User: The target is a dinitrogenase iron-molybdenum cofactor biosynthesis domain-containing protein from Oceanospirillales.

Target sequence: MTRDTFQFTIAFATNGGDLIDGHFGSCTQFDIYRFDSTRIEFVESRPALSVGGVEKNKVRADQLDDCQLLYVASIGGPAAAKVIRQGIHPLRDSQQTPIDQALLSLQAVVATNPPPWMAKQMGLHPRAEACA

Starting 73-residue minibinder: SLAEKIYEMLSNREDMEKFAPFAEELEDVLKNNSREEAERALEKMLKKIRIKSPEERKLLEERALEMIDEYFQ

In silico complex, binder last:
Amino acid sequence: MTRDTFQFTIAFATNGGDLIDGHFGSCTQFDIYRFDSTRIEFVESRPALSVGGVEKNKVRADQLDDCQLLYVASIGGPAAAKVIRQGIHPLRDSQQTPIDQALLSLQAVVATNPPPWMAKQMGLHPRAEACA
Amino acid sequence: SLAEKIYEMLSNREDMEKFAPFAEELEDVLKNNSREEAERALEKMLKKIRIKSPEERKLLEERALEMIDEYFQ
Repeated sequence: MTRDTFQFTIAFATNGGDLIDGHFGSCTQFDIYRFDSTRIEFVESRPALSVGGVEKNKVRADQLDDCQLLYVASIGGPAAAKVIRQGIHPLRDSQQTPIDQALLSLQAVVATNPPPWMAKQMGLHPRAEACA
Repeated sequence: SLAEKIYEMLSNREDMEKFAPFAEELEDVLKNNSREEAERALEKMLKKIRIKSPEERKLLEERALEMIDEYFQ
């Protein structure tokens, strides 16, 4: 049971659940995980909605409204802008990195030297005041 | 290493937040125009933005041209 520890929720754009091989706009699914400095937890596989037309990027970004992070093989500029505006931080890696390897590396970052915006969400000594 | 690359991507949040409003406006332009029209609109958009640094303007233009190229591929 999480009591005092914030977990990051991350979506992986994937076509098979093993590799980061999905383009944001065409992947078949978003696999959702939660992690912090000590835990990694699979949440679910969300089928990526295929509405078509001008709203596709918005619909797909809305599927991820509980996520702080999005890890994709590729993402177009318009989609990336929409994702960022919704507060979701995109990571891009075209090397078809295994999801489990990426999660271990993400965990290592937050366990050793998280960027200030992540440290703030984890409750590590940034000031408690709301500042942008 | 992968962790180092991830750290770098996580650390660029401020730059992404600066670009996102501009990219959103550019997306609207792309939806309604040909490539040539979009390129002309980009020129006007860059002139309207109060960017002090020539380096920042050049980077913004390069990223915007990549968006145009990707959209019309």

How does this design sit on the target?

Expert: Mostly along its first helix. Binder Ile6, Met9 and Leu10 cover a largely nonpolar patch including target Tyr71, Leu91, Leu106 and Met118. Binder Arg13 lies against target His89 and Trp117, while binder Glu24 and Glu27 form salt bridges with target Arg85 and Lys82. The third helix reaches target Gly76, Gly77 and Pro78. Every structure and binding outcome here is computed, not measured.

User: Is M9A with L10I a neutral change as far as predicted binding goes?

Expert: No, it's predicted to be detrimental. Binder Met9 rests on target Leu91 and Arg92, and binder Leu10 on target Leu91 and Met118. Alanine shortens one side chain and isoleucine reshapes the other, which may loosen the fit, but the candidate has no reliable placement to confirm that. The starting design remains the parent, the best design so far on which swaps are made.

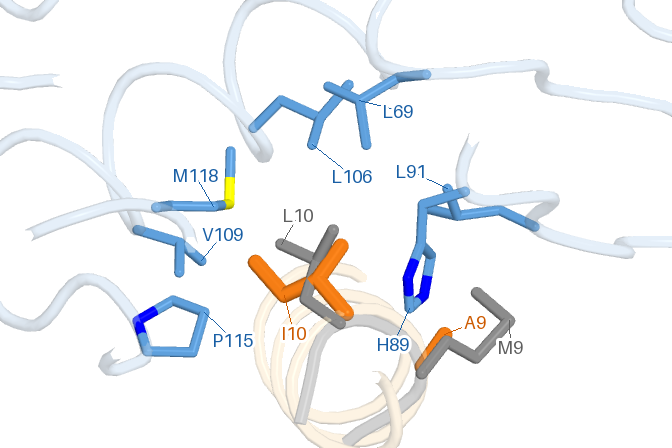
Binder M9A and L10I near target His89, Leu91 and Met118, with old side chains gray, new ones orange and target residues blue. Dashes in these pictures mark polar contacts in a single prediction; the discussion ignores those that don't recur across predictions.

User: In which direction does E27L push binding?

Expert: Nowhere; predicted binding stays about level. Binder Glu27's salt bridge to target Lys82 gives way to a leucine contact with target Pro78. That looks like an even trade, and the swap isn't kept.

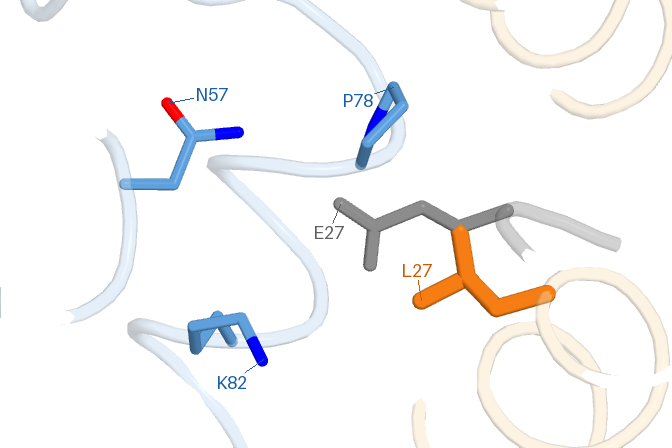
Binder E27L beside target Asn57, Pro78 and Lys82.

User: What happens to binding if we go with P21E?

Expert: It's predicted to improve greatly, making this the new parent. Binder Pro21 has no lasting target contact, and Glu21 only grazes target Arg85. The gains lie elsewhere: binder Phe19 meets target Ala80 and Ala81, and binder Arg63 meets target Gly77. Proline lacks the backbone hydrogen a helix uses for bonding, so replacing it plausibly lets the first helix settle better against the target.

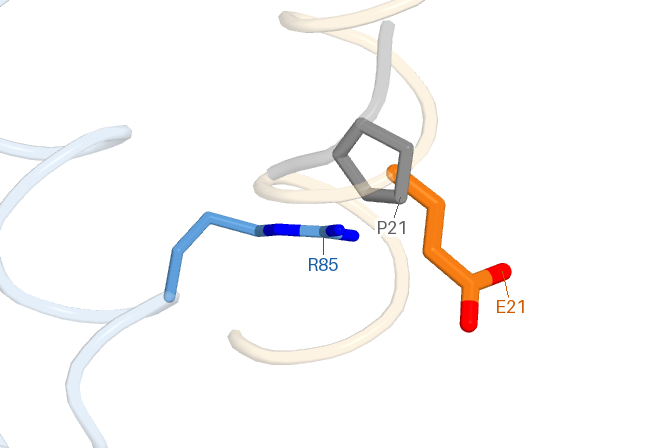
Binder P21E near target Arg85.

User: In what direction, if any, would M9E with R13T move binding to the target?

Expert: Sharply downward in the prediction, so both are dropped. In the parent, Met9 covers target Leu91, and Arg13 hydrogen-bonds to target His89 while leaning on target Trp117. The candidate can't be placed with confidence. A charge on the nonpolar patch could be costly, as could threonine's short reach.

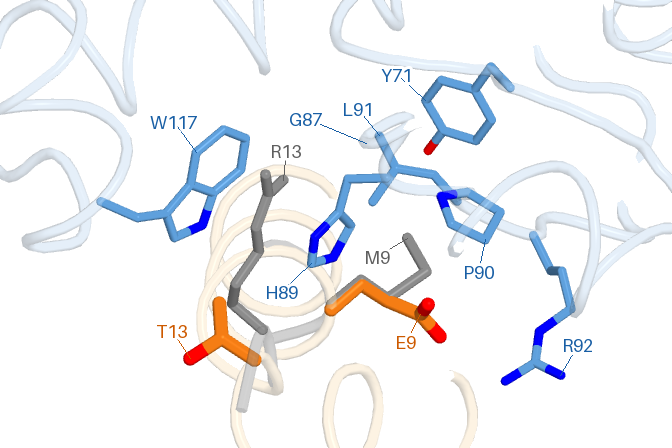
Binder M9E and R13T with target His89, Leu91, Arg92 and Trp117.

User: Is A23F with K44R neutral for binding?

Expert: No, it's predicted to be beneficial, and both swaps enter the parent. Binder Ala23 only brushes target Ala81, whereas Phe23 lies on target Gly77. Glycine leaves backbone exposed, which can suit a flat ring. Binder Glu56 and Leu59 also engage target Arg92, though binder Phe19 and Arg63 lose some packing. Position 44, in the binder's second helix, has no steady contact either way, so the ring is the likelier contributor, although this candidate doesn't separate them.

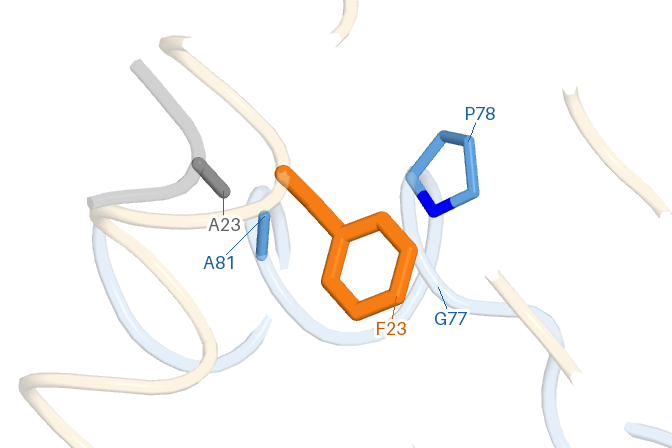
Binder A23F beside target Gly77, Pro78 and Ala81.

User: In which direction do Y7H and M9L push binding?

Expert: Neither way to speak of, by prediction, so the parent stands. Binder His7 keeps tyrosine's contacts with target Val109 and Pro115 and adds hydrogen bonding to target Asn113. Binder Leu9 retains the backbone bond to target His89 and contact with target Leu91, but loses target Arg92. Gains and losses may cancel.

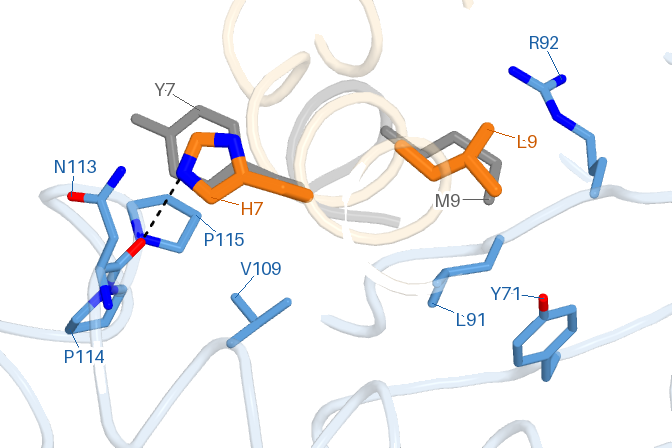
Binder Y7H and M9L with target Leu91, Arg92, Val109 and Asn113.

User: What happens to binding with R13S?

Expert: Predicted binding gets weaker, so arginine stays. Binder Ser13 only skims target His89 and Trp117, losing arginine's packing on both and its hydrogen bond to the histidine. Serine is probably too short to span the gap.

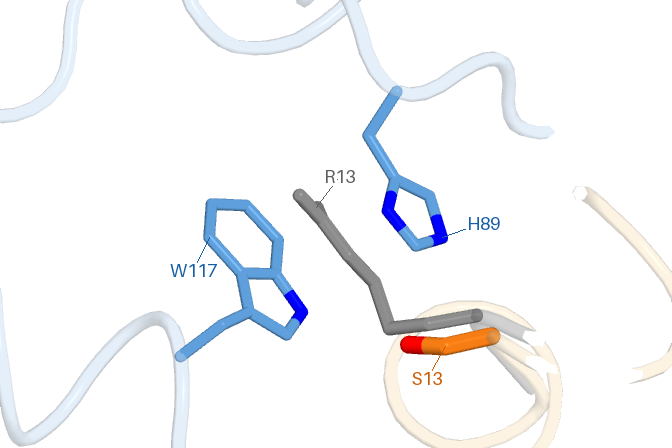
Binder R13S beside target His89 and Trp117.

User: In what direction, if any, would M9L with F23L move binding?

Expert: Far downward, as modelled, and neither is kept. Binder Leu9 again lets go of target Arg92, and Leu23 touches target Ala81 where the ring touched target Gly77. Binder Arg63 also loses its hydrogen bond to the backbone of target Ile75. Since M9L is tolerated alongside Y7H, suspicion falls on losing the ring.

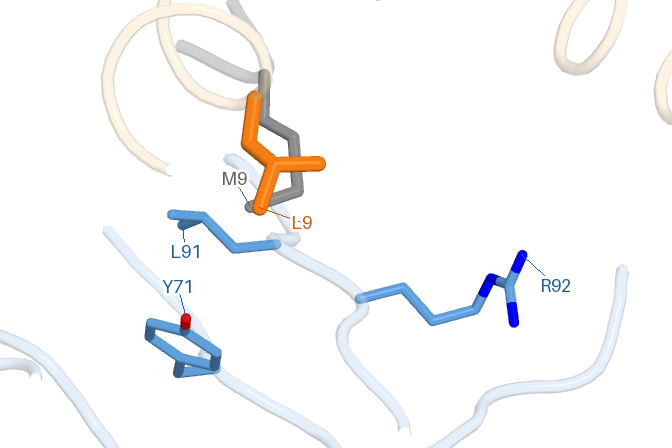
Binder M9L near target Tyr71, Leu91 and Arg92.

User: Is L2M a neutral change for binding?

Expert: Yes, it's predicted to be about neutral, and the parent is unchanged. Binder Met2 keeps leucine's contacts with target Gln101 and Ser105 and adds target Thr97. Extra reach at this tip of the helix seems to buy little.

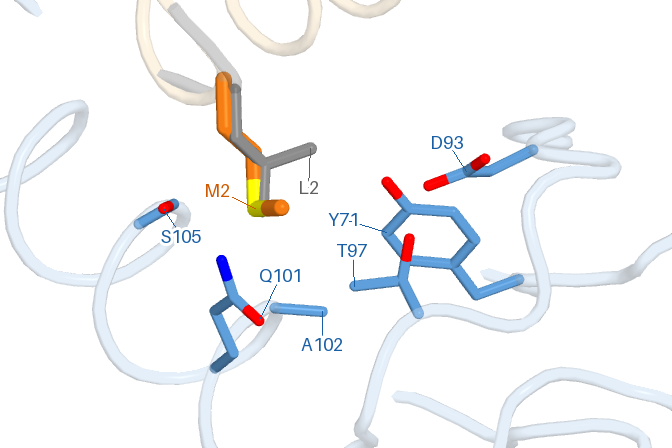
Binder L2M near target Thr97, Gln101 and Ser105.

User: Which way do A3H and F23D push binding?

Expert: Downward in the prediction, so both are dropped. Binder Ala3 hardly reaches the target, while His3 rests on target Ala108 and Val109. Binder Asp23 trades the ring's contact with target Gly77 for a salt bridge to target Arg85, and binder Ala20 comes off target Ala81 and Ile84. The new contacts apparently don't repay the lost packing.

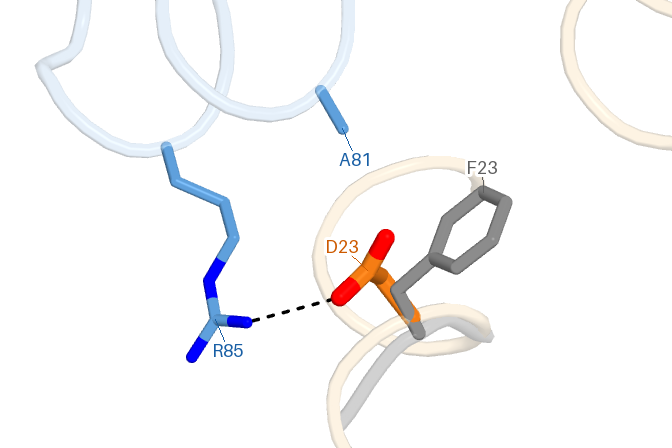
Binder F23D near target Ala81 and Arg85, with the old binder laid onto the new pose.

User: What happens if we go with E17L and A20Q?

Expert: Predicted binding gets much weaker, and the parent stays. Binder Glu17 grazes target Arg85, and binder Ala20 nestles against target Ala81 and Ile84; neither replacement holds any steady contact. Binder Phe23 also leaves target Gly77. Glutamine may be too bulky for alanine's snug spot, though the swaps aren't tested separately.

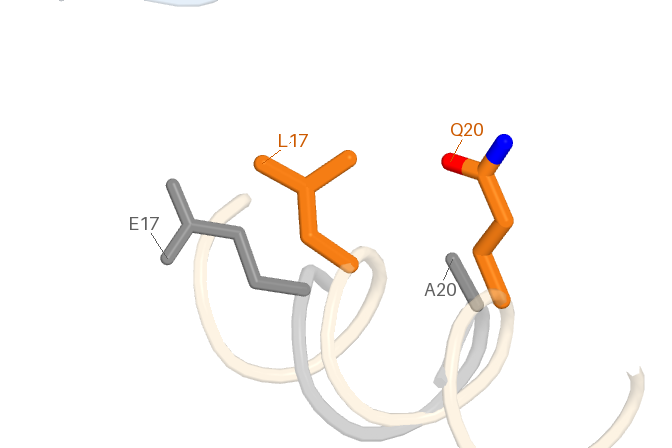
Binder E17L and A20Q, with the old binder laid onto the new pose and no target residue close enough to draw.

User: In what direction, if any, would F23L alone move binding?

Expert: Steeply downward, by prediction, so phenylalanine stays. Binder Leu23 still touches target Gly77, but binder Met16, Phe19 and Leu59 lose contact with target His89, Ala80 and Arg92, respectively. Being hydrophobic seems insufficient here; the flat ring may help seat the wider interface.

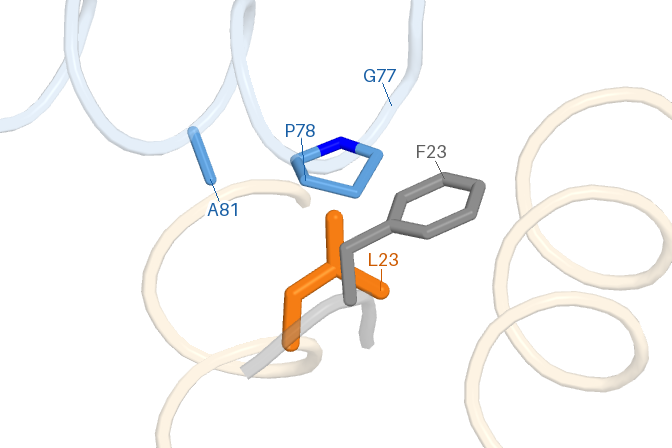
Binder F23L beside target Gly77, Pro78 and Ala81.

User: Is L2I with F23Y neutral as far as binding goes?

Expert: No, it's computed to be beneficial, and this becomes the parent. Binder Ile2 keeps target Gln101 but loses target Ser105. Binder Tyr23 keeps a ring on target Gly77 and also reaches target Ala81. Binder Ala20, Glu27 and Arg63 gain packing, while some contacts go, including binder Glu56's salt bridge to target Arg92. Tyrosine's wider coverage is a plausible cause, but the credit belongs to the pair.

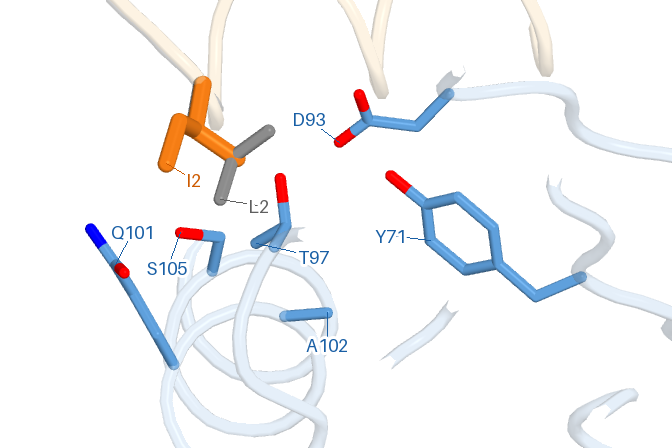
Binder L2I near target Thr97, Gln101 and Ser105.

User: In which direction do R13F and A20M push binding?

Expert: Strongly downward in the prediction, so neither carries forward. No trustworthy pose emerges. Phenylalanine can't reproduce binder Arg13's hydrogen bond to target His89, and methionine may crowd the spot where binder Ala20 meets target Ala81, Ile84 and Arg85.

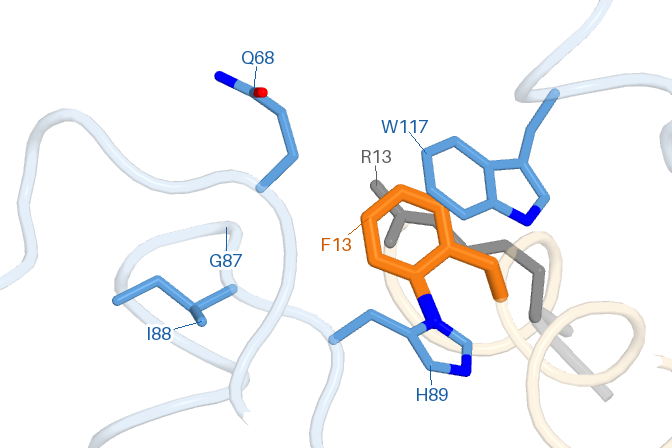
Binder R13F near target Gly87, His89 and Trp117.

User: What happens to binding with L10Q and R63Q?

Expert: It's expected to get much weaker, and the parent stands. The candidate's placement is uncertain, so only the old contacts offer clues. Binder Leu10 sits on target Leu91 and Met118, probably a poor home for a polar amide. In the third helix, binder Arg63 hydrogen-bonds to the backbone of target Ile75, which the shorter glutamine may not reach.

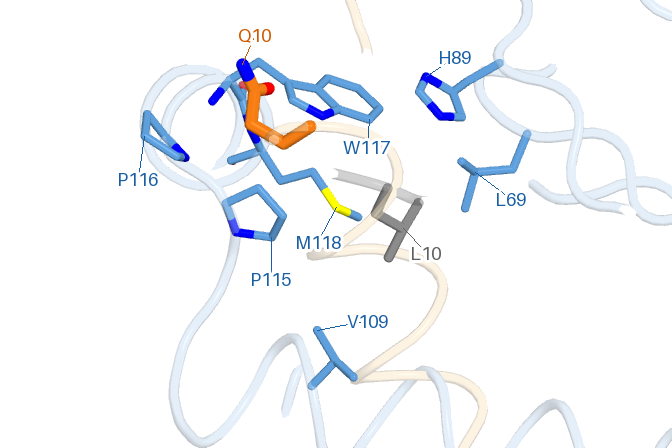
Binder L10Q near target Leu69, Trp117 and Met118, with the candidate laid onto the parent's pose.

User: In what direction, if any, would R13Y with M67I move binding?

Expert: Far downward, as computed, so both are dropped. The parent has Arg13 on target His89 and Trp117, and Met67 on target Pro78, but the candidate's contacts can't be read reliably. Tyrosine removes a charge, and isoleucine is shorter and less suited to helices than methionine. Either could matter.

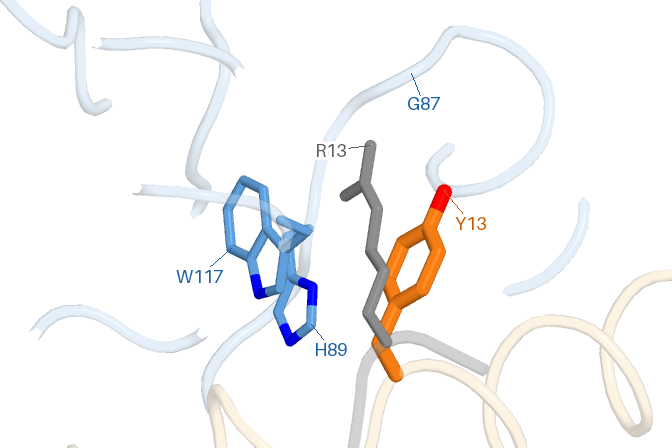
Binder R13Y near target Gly87, His89 and Trp117.

User: Is R63L a neutral change?

Expert: No, it's predicted to be severely detrimental, so arginine stays. Binder Leu63 just brushes target Ile75, losing the hydrogen bond to its backbone and the contact with target Gly77. Binder Tyr23 also slips off target Ala81. A long hydrogen-bond donor seems valuable here, despite the like charge of target Arg92 nearby.

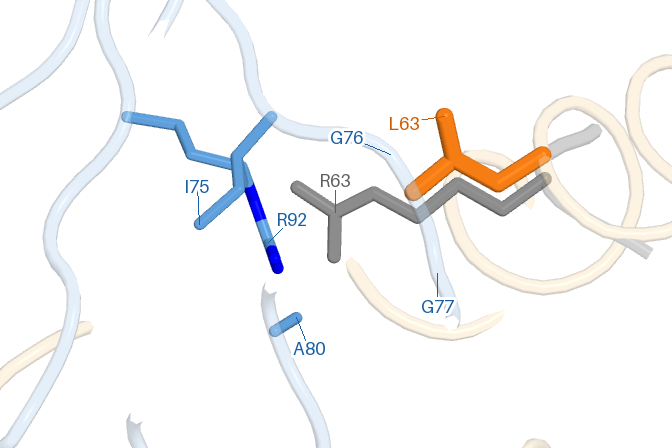
Binder R63L with target Ile75, Gly77 and Arg92.

User: Which way do M16F and E27R push binding?

Expert: Downward, by prediction, and neither is kept. Binder Phe16 touches target Ile84, His89 and Pro90, just as methionine does. Binder Arg27 gives up glutamate's contact with target Pro78 and brings positive charge near target Lys82. Repulsion is a reasonable guess, though the bulkier ring may contribute.

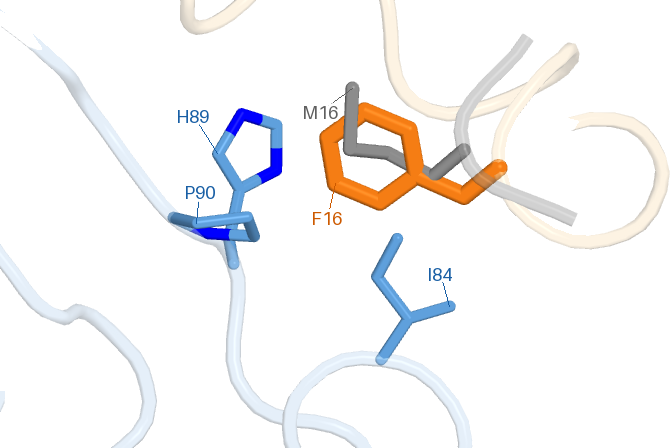
Binder M16F beside target Ile84, His89 and Pro90.

User: What happens if we go with I2H and R13Y?

Expert: Nothing really; predicted binding is roughly unchanged, and the parent stays. Binder His2 leaves target Gln101 but hydrogen-bonds to target Asp93 and Ser105. Binder Tyr13 still lies against target His89 and Trp117, without arginine's hydrogen bond. Tyrosine can therefore be tolerated, which casts suspicion on M67I in the earlier pairing, unless histidine is compensating here.

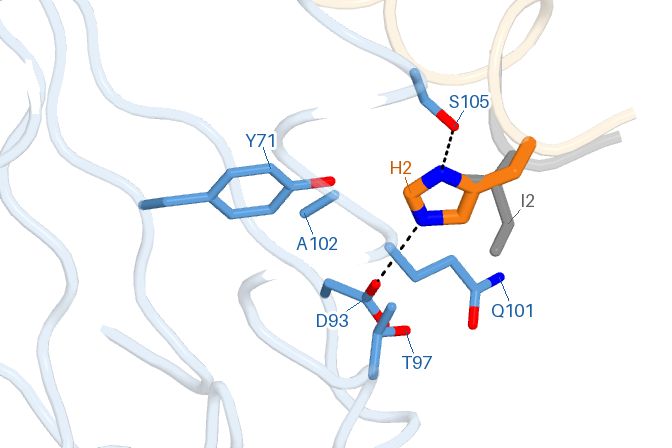
Binder I2H with target Asp93, Thr97, Ala102 and Ser105.

User: Which design comes out best overall?

Expert: The one carrying L2I, P21E, A23Y and K44R relative to the start. It's predicted to bind far better than the starting design, with a confidently modelled interface.

Its sequence: SIAEKIYEMLSNREDMEKFAEFYEELEDVLKNNSREEAERALERMLKKIRIKSPEERKLLEERALEMIDEYFQ

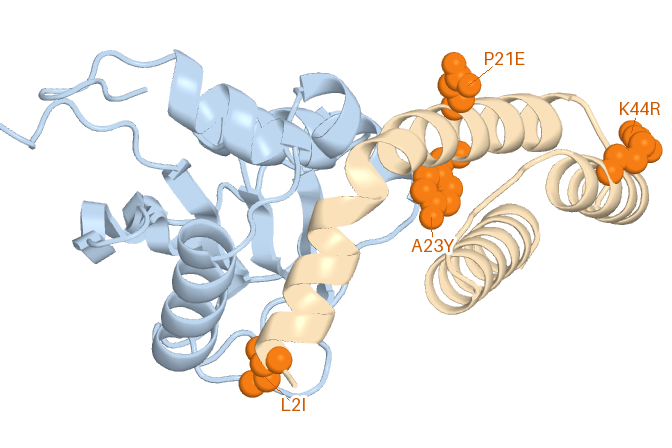
The final complex, with the target pale blue, the binder pale orange and side chains that differ from the start as orange spheres.

User: What does this target want from a binder?

Expert: The predictions favor a long first helix without proline at position 21. Nonpolar side chains at binder positions 6, 9, 10 and 16 cover the surface around target Tyr71, Leu91, Met118 and Ile84. Binder position 13 does best with enough length to reach target His89 and Trp117, and position 23 with an aromatic ring over target Gly77. From the third helix, binder Arg63 supplies a hydrogen bond to the backbone of target Ile75.

They disfavor serine at binder position 13 and leucine at 23 or 63, each tested alone. Paired swaps suggest, less firmly, keeping binder Ala20 small and Met67 in place, and avoiding polar side chains at 9 and 10 or positive charge at 27, near target Lys82. Binder position 2 appears forgiving, and extra contacts there don't by themselves improve predicted binding.